# Substitutions in a nanobody against GTP cyclohydrolase 1

The target is GTP cyclohydrolase 1 from Bacteroides fragilis.

Target sequence: MLEKEEIISPALEDLKNHYRSIITLLGEDAEREGLLKTPERVAKAMLTLTKGYHMDPHEVLRSAKFQEEYSQMVIVKDIDFFSLCEHHMLPFYGKAHVAYIPNGYITGLSKIARVVDIFSHRLQVQERMTLQIKECIQETLNPLGVMVVVEAKHMCMQMRGVEKQNSVTTTSDFTGAFNQAKTREEFMNLIRQR

Starting nanobody, numbered sequentially along its chain: QVQLQESGGGLVQPGGSLRLSCAASGYIFSAAFMNWVRQAPGEGREWVSGIIWGTGKTYYADSVKGRFTIARDNVKNTLYLLMDSLKSDDTAVYYCAREVYEFDDDELKTYWGQGTQVTVSS

Structure prediction before any mutation:
């Protein structure tokens, strides 16, 4: 009998069985050697890829929220991410760039990247992910402004039908001080450098 | 950190009923798998029932199907186990267990309550 690490998750077994059924319905032999472990591998991979449902990004920011009078733009750029498009459950991936202008509070720079990571590890739409990151930072830190830019390639465009596959989809969203075009332009120039 | 506290155990005659409760002191994420697990004297742990917190999808061990019902109350942050038609072999300490995917560790982890004793005896 297992003592500390043994709970057999019936939900995980159920997920494995659904993937086995998917393989069969696609016309493959789920019993052939190359596919015997595929349901388990896919089920575990999907749990990893959706692990952001098990974390509150607001709490992540609050855990390192410090009262500080620093008032200049804070930029965390080139945050790598991979996500799953909820329309087809195919990947989109790329870079997120985040800035905020503090208004009495700052957070740890790694926490900004972790918020991006949490939202990207959910079933997503690029536009929604951009909005969620912005709103999370605005609501938690109450800064003078937030701006989020996401640049991504979408594998559904690469794999399913469009085929012109160097395109990058860019989304942005912002608040407060970033309503000024010069402020946005300053941020955009900084994320392009280096 | 979620703390789990079970209650509602006790002595009951065969054929009787009990309702167990597990109060959680923190937020339970929608993807969390909440469980009842029991351990009889001298035995290993036996998974009894589980529920996916957000969707309400339920799972039961064959030994309890049709007799036990798992439920949750999102407002009270409480997991329940309704036990009907109790048998002497249902005698055990019943634990509430929360299974979640730990973001930083990339693995499923289980967090346990203290347990509540259920004794089915004439």
């Amino acid at each position: 009998m297992l003592e500390k690490e043994e709970i057999i998750s019936p939900a995980l077994e159920d997920l494995k069985n659904h993937y086995r059924s998917i393989i069969t319905l696609l016309g493959e032999d789920a019993e052939r050697e190359g596919l015997l472990k595929t349901p388990e591998r896919v089920a575990k991979a999907m749990l990893t890829l959706t692990k952001g449902y098990h974390m509150d990004p607001h709490e992540v920011l609050r855990s390192a929220k410090f009262q500080e009078e620093y008032s200049q733009m804070v930029i965390v750029k080139d945050i790598d991410f991979f996500s799953l498009c909820e329309h087809h459950m195919l990947p989109f991936y790329g870079k997120a760039h985040v800035a905020y202008i503090p208004n009495g509070y700052i957070t740890g720079l790694s926490k900004i990247a972790r918020v991006v990571d949490i939202f990207s590890h959910r079933l997503q739409v690029q536009e929604r992910m951009t909005l969620q990151i912005k709103e999370c930072i605005q609501e938690t830190l109450n800064p003078l402004g937030v701006m989020v830019v996401v640049e991504a390639k979408h594998m559904c465009m690469q794999m399913r039908g469009v085929e012109k596959q160097n395109s990058v989809t860019t989304t942005s969203d912002f608040t407060g001080a970033f309503n000024q075009a010069k402020t946005r332009e300053e941020f955009m120039n900084l994320i392009r450098q280096r | 950190q979620v703390q789990l506290q079970e209650s509602g155990g006790g002595l009951v005659q065969p054929g009787g009923s009990l309702r167990l409760s597990c109060a959680a002191s923190g937020y339970i994420f929608s993807a969390a798998f909440m469980n009842w697990v029991r351990q009889a004297p001298g035995e290993g742990r036996e998974w009894v029932s589980g529920i996916i917190w957000g969707t309400g999808k339920t799972y039961y061990a064959d030994s309890v199907k049709g007799r036990f019902t798992i439920a949750r109350d999102n407002v009270k942050n409480t997991l329940y186990l309704l036990m009907d038609s109790l048998k002497s072999d249902d005698t055990a300490v019943y634990y509430c267990a929360r299974e979640v995917y730990e973001f930083d560790d990339d693995e499923l982890k289980t967090y346990w309550g203290q347990g509540t004793q259920v004794t089915v005896s004439s």

All structures and binding outcomes here are computed, not measured.

## The CDR loops around target residues 51–56

Q: Binder F29, in CDR1, lies against target H54, M55 and D56. Binder F103, in CDR3, meets target K51, G52, M55, D117 and I118. What does F29S/F103L do?

A: Predicted binding is essentially unchanged, and the start remains the running best. Binder S29 hydrogen-bonds to the backbone of target Y53 and H54. Binder L103 keeps a backbone hydrogen bond to target K51 and touches target M55, R114 and I118. The substitutions could be neutral, or they could cancel.

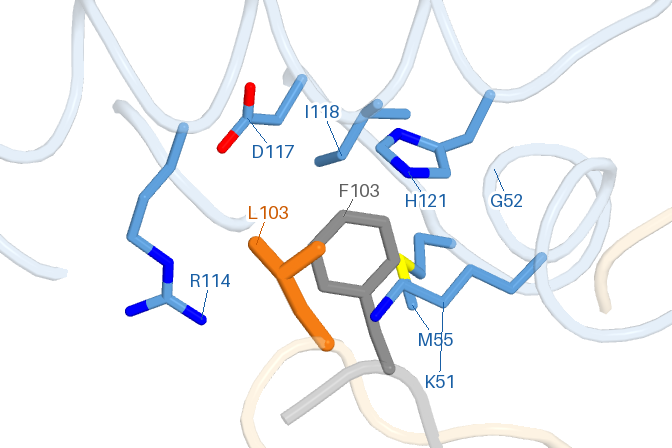
F103L near target K51, M55, R114 and I118, with the old side chain gray, the new one orange and target residues blue. In every panel, a dashed line is a polar contact in that particular model; some don't hold up in repeat predictions, and the text doesn't count them.

Q: Binder A31 rests on target Y53 and H54, while K57 in CDR2 forms a salt bridge with target D14. How does A31S/K57M fare?

A: Predicted binding is much weaker, and the binder cannot be placed reliably. Crowding at position 31 or the lost charge could be responsible, but this step cannot separate them.

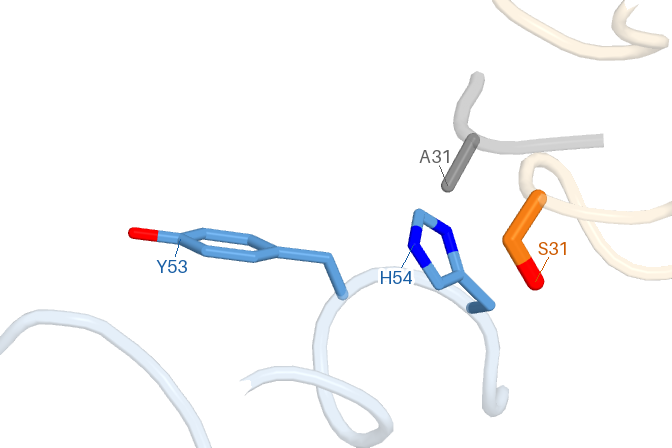
A31S beside target Y53 and H54.

Q: The binder's F103 ring spans the target surface from K51 and M55 to D117 and I118. What happens with F103L alone?

A: It is strongly disfavored by the calculation, leaving no dependable pose. Leucine probably covers this patch less well than a broad ring. Since the same substitution is tolerated alongside F29S, that change appears to offset its cost.

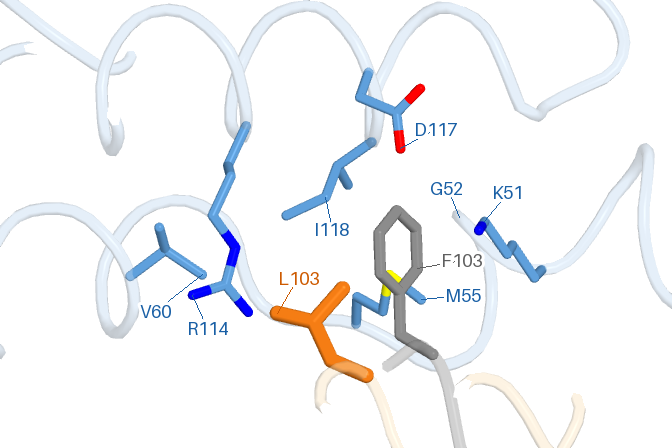
F103L among target K51, G52, M55, D117 and I118.

Q: Binder A31 sits against target Y53 and H54. What if A31G removes its methyl group?

A: Predicted binding is improved, and this becomes the running best. Binder G31 and S30 both form backbone-to-backbone hydrogen bonds with target Y53, and the glycine backbone also bonds to target H54. Having no side chain probably lets the loop approach closely enough to pair main chains.

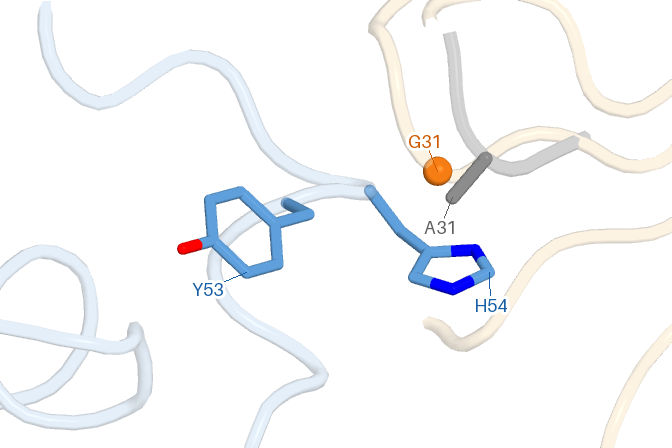
A31G next to target Y53 and H54.

## CDR3 and the target surface at L47 and K51

Q: Binder Y101 contacts target L47, K51 and H54, while binder D106 only grazes target T48. What follows from Y101L/D106N?

A: Predicted binding is reduced, so the pair is dropped. Binder L101 retains the tyrosine's partners, and N106 touches target T48 and hydrogen-bonds to target K51. Binder E99 loses its contacts with target I7 and the S9 backbone. Removing a negative charge near a target lysine may be costly, though neither substitution is isolated.

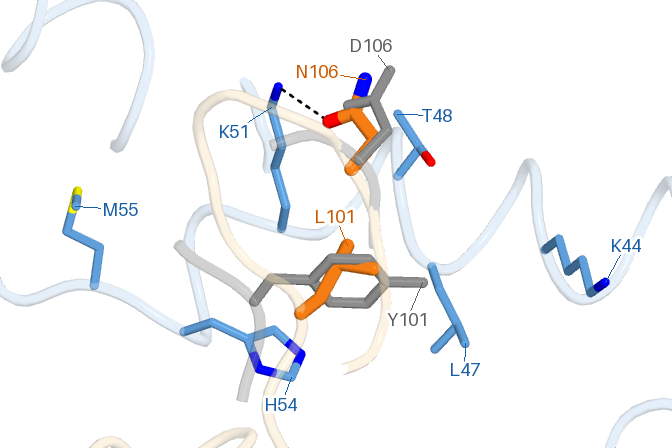
Y101L/D106N with target L47, T48, K51 and H54.

Q: With binder Y101 still resting on target L47, K51 and H54, how does Y101I compare?

A: It is predicted to weaken binding greatly. Isoleucine reaches the same residues, so local contacts do not explain the drop. Elsewhere, binder S30 loses its backbone pairing with target Y53, and binder F33 and Y59 leave target A11. Branching close to the backbone may shift how the binder sits.

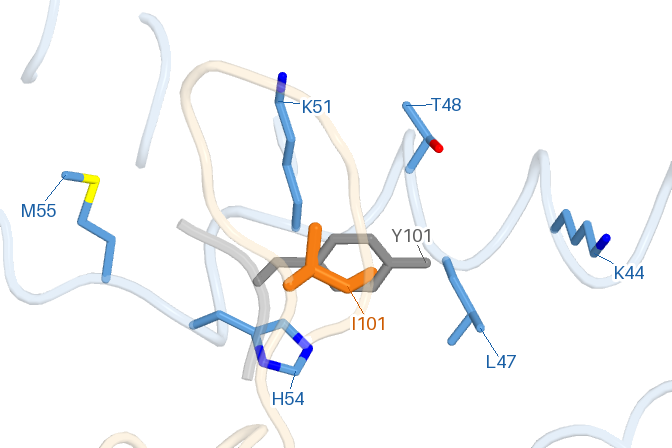
Y101I facing target L47, K51 and H54.

Q: Binder F29 covers target H54, M55 and D56, and binder Y101 meets target L47, K51 and H54. What comes of replacing both rings through F29A/Y101L?

A: Predicted binding is stronger, and both substitutions join A31G in the running best. Binder A29 touches only target H54, while binder Y27 reaches target D56. Binder L101 preserves the tyrosine's contacts, including the backbone hydrogen bond to target H54. A smaller residue at 29 may help CDR1 settle, consistent with F29S, but the gain belongs to the pair.

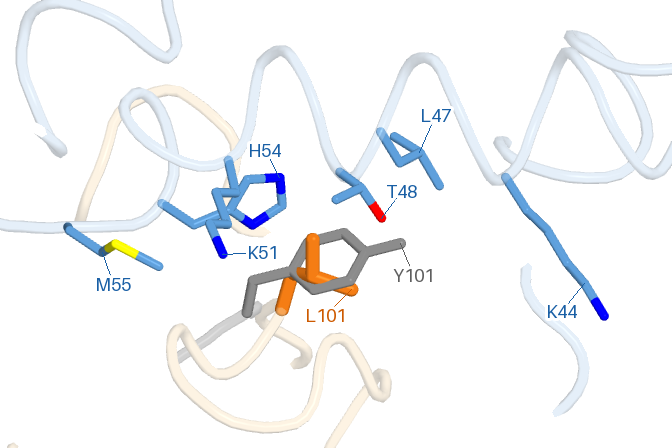
Y101L against target L47, K51 and H54.

## CDR1 and CDR2, from target Y53 to the helix at P10

Q: Binder G31 pairs its backbone with that of target Y53. What is the effect of G31Y?

A: Predicted binding is sharply reduced, and no trustworthy arrangement of the complex emerges. A bulky ring probably cannot fit where the main chains approach so closely.

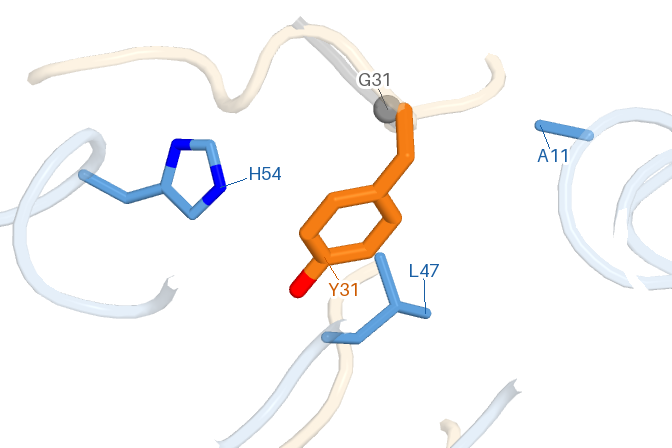
G31Y, with the old binder laid onto the new pose, near target A11, L47 and H54.

Q: Binder A29 touches target H54. Y59 in CDR2 lies along target P10, A11 and D14, hydrogen-bonding to the aspartate. Where does A29V/Y59N lead?

A: The calculation strongly disfavors it and gives no reliable pose. Asparagine may be too short to replace tyrosine's packing and hydrogen bond, although the branched valine could also contribute.

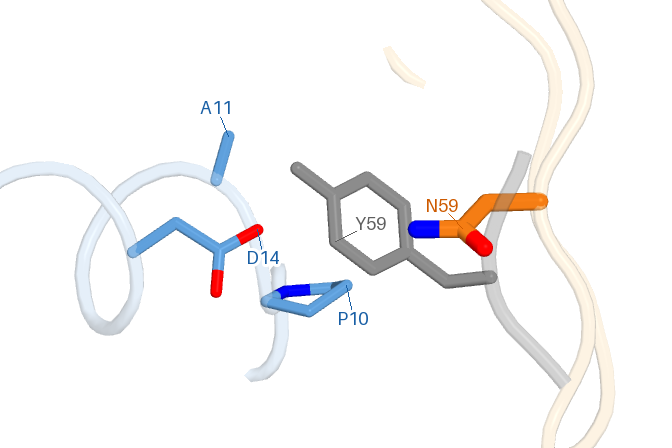
Y59N beside target P10, A11 and D14.

Q: Binder F33, in CDR1, leans on target P10 and A11 at the start of a helix. What does F33V bring?

A: It is predicted to strengthen binding and is carried into the running best. Binder V33 now touches target S9, as does framework W47. Binder L108 reaches target L12, and binder T110 hydrogen-bonds to the backbone of target E6. The smaller side chain plausibly lets the target's N-terminal stretch settle against the nanobody.

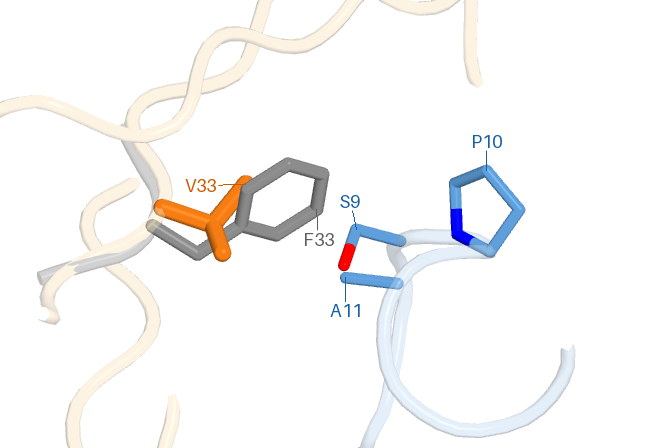
F33V with target S9, P10 and A11.

## The loops flanking target H54 and M55

Q: Binder A29 contacts target H54, and binder F103 now sits among target K51, M55, R114, D117 and I118. How does A29S/F103L fare here?

A: Predicted binding is weaker, and the running best stands. Binder S29 adds a hydrogen bond to the backbone of target H54, but L103 keeps only target M55 and R114, losing the backbone bond to target K51. With position 29 already small, serine probably has little left to offer against the loss of the ring.

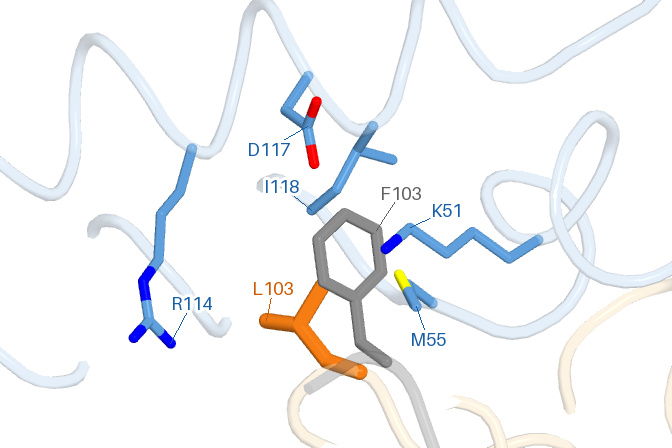
F103L amid target K51, M55, R114, D117 and I118.

Q: Binder Y27, in CDR1, lies over target M55 and D56. What happens with Y27V?

A: Predicted binding is about the same, and tyrosine stays. Valine only brushes target D56. Elsewhere, binder K57 regains its salt bridge with target D14, while binder V33 leaves target S9. The ring's packing may be dispensable, or these shifts may balance its loss.

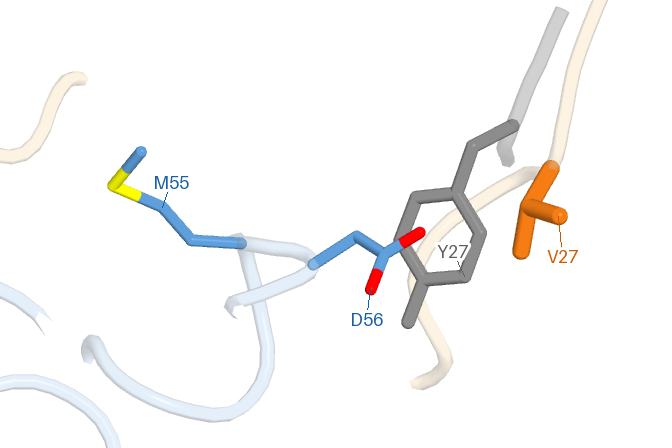
Y27V near target M55 and D56.

Q: Binder G31 bonds to the backbone of target Y53, and V100 in CDR3 touches target H54. What does G31F/V100Q do?

A: Predicted binding is far weaker. Binder F31 contacts target T50, Y53 and H54, but positions 30 and 31 both lose their backbone pairing with target Y53. Binder Q100 hardly reaches target H54. Added packing seems a poor exchange for that pairing, in line with G31Y, though glutamine may share the blame.

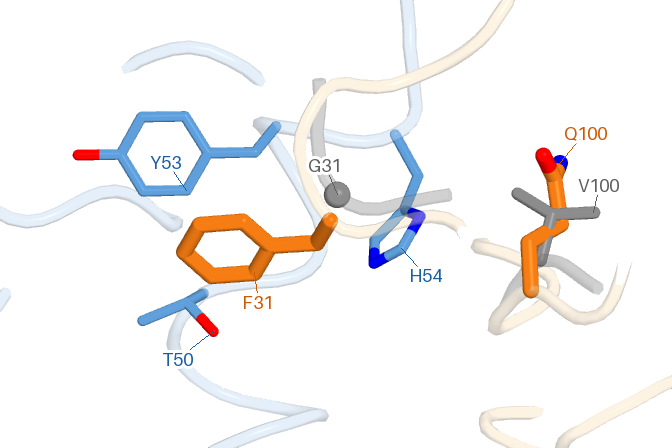
G31F/V100Q with target T50, Y53 and H54.

Q: Binder A32 has only a glancing contact with target H54, while binder L101 rests on target L47, K51 and H54. What about A32T/L101W?

A: The pair is heavily disfavored by the calculation. Binder T32 makes little contact. Binder W101 extends to target T48 and M55 but loses the backbone hydrogen bond to target H54, and binder V33 and W47 leave target S9. The large indole may displace the binder, although threonine's part is unresolved.

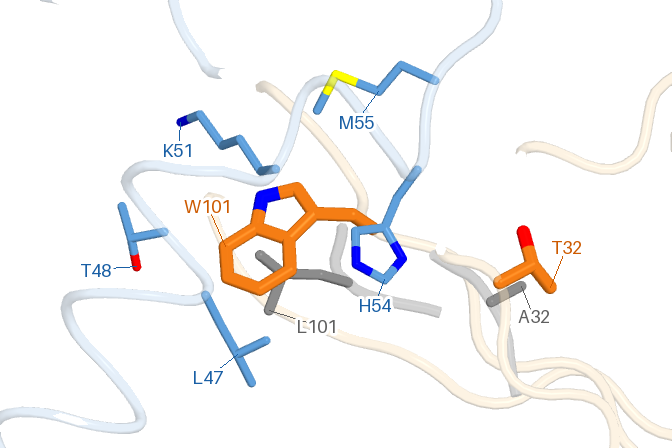
A32T/L101W beside target L47, T48, K51, H54 and M55.

## The base of CDR3 and the target's N-terminus

Q: Binder Y111 has no consistent partner on the target. What results from Y111H?

A: Predicted binding is effectively unchanged, and the substitution is not kept. Histidine finds no steady partner either, which suggests this position contributes little to the interface.

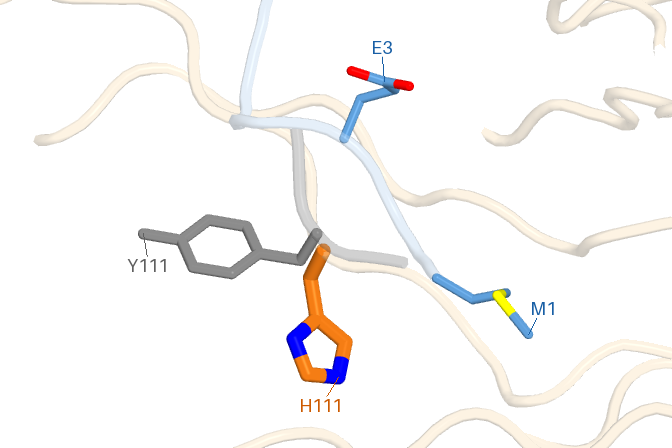
Y111H with target M1 and E3.

Q: Binder T110 hydrogen-bonds to the backbone of target E6 and touches target I8. How does T110A compare?

A: The calculation favors neither version, so threonine remains. Alanine keeps the contact with target I8 and pairs its backbone with that of target K4. This target loop may be adaptable enough to trade one hydrogen bond for another.

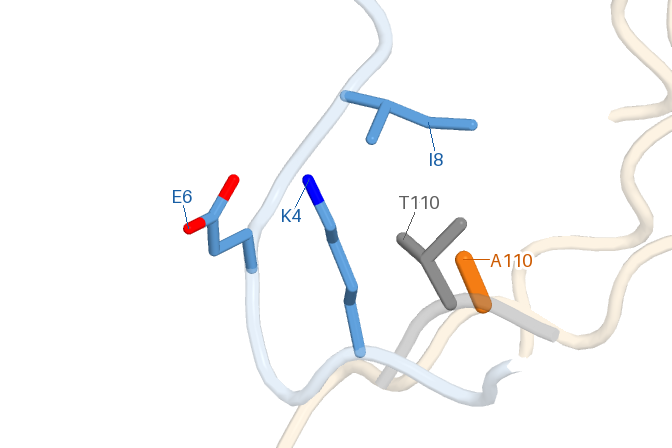
T110A near target K4, E6 and I8.

## The interface as a whole

The best design in the series carries F29A/A31G/F33V/Y101L. Its predicted binding is much stronger than the start's, and its interface is modelled with confidence.

Best sequence: QVQLQESGGGLVQPGGSLRLSCAASGYIASGAVMNWVRQAPGEGREWVSGIIWGTGKTYYADSVKGRFTIARDNVKNTLYLLMDSLKSDDTAVYYCAREVLEFDDDELKTYWGQGTQVTVSS

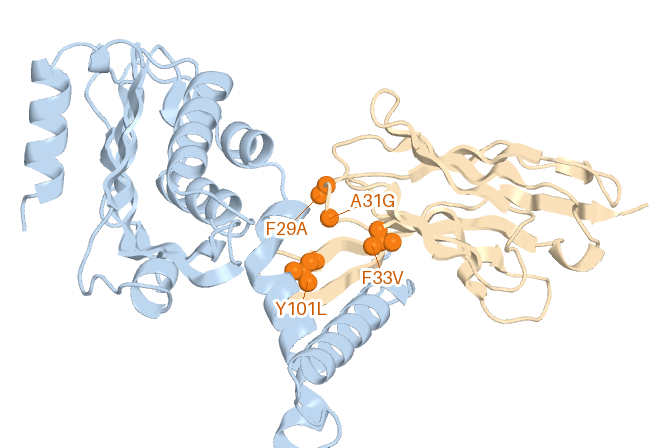
The whole final complex, with the target pale blue, the binder pale orange and side chains that differ from the start as orange spheres.

The predictions favor a compact CDR1. Glycine at binder position 31 accompanies backbone pairing with target Y53, valine at 33 suits the space beside target S9, and a small residue at 29 appears helpful, though it is only tested in pairs.

In CDR3, they favor phenylalanine over leucine at 103, bridging target K51, M55 and the helix bearing R114 and I118. Leucine or tyrosine is accommodated at 101. The best design also keeps acidic D104 and D106 opposite target R114 and K51, and Y59 against target P10, A11 and D14. Binder N35, W47, E99, L108 and W112 line the target's N-terminal stretch. None of these retained contacts is tested alone, while positions 27, 110 and 111 tolerate the substitutions tried.

The calculation disfavors bulk at binder position 31 and isoleucine at 101. Paired steps also caution against tryptophan at 101, shortening Y59 or neutralizing D106. On this target, the predictions favor side chains that leave room for backbone hydrogen bonds over ones that simply touch more surface.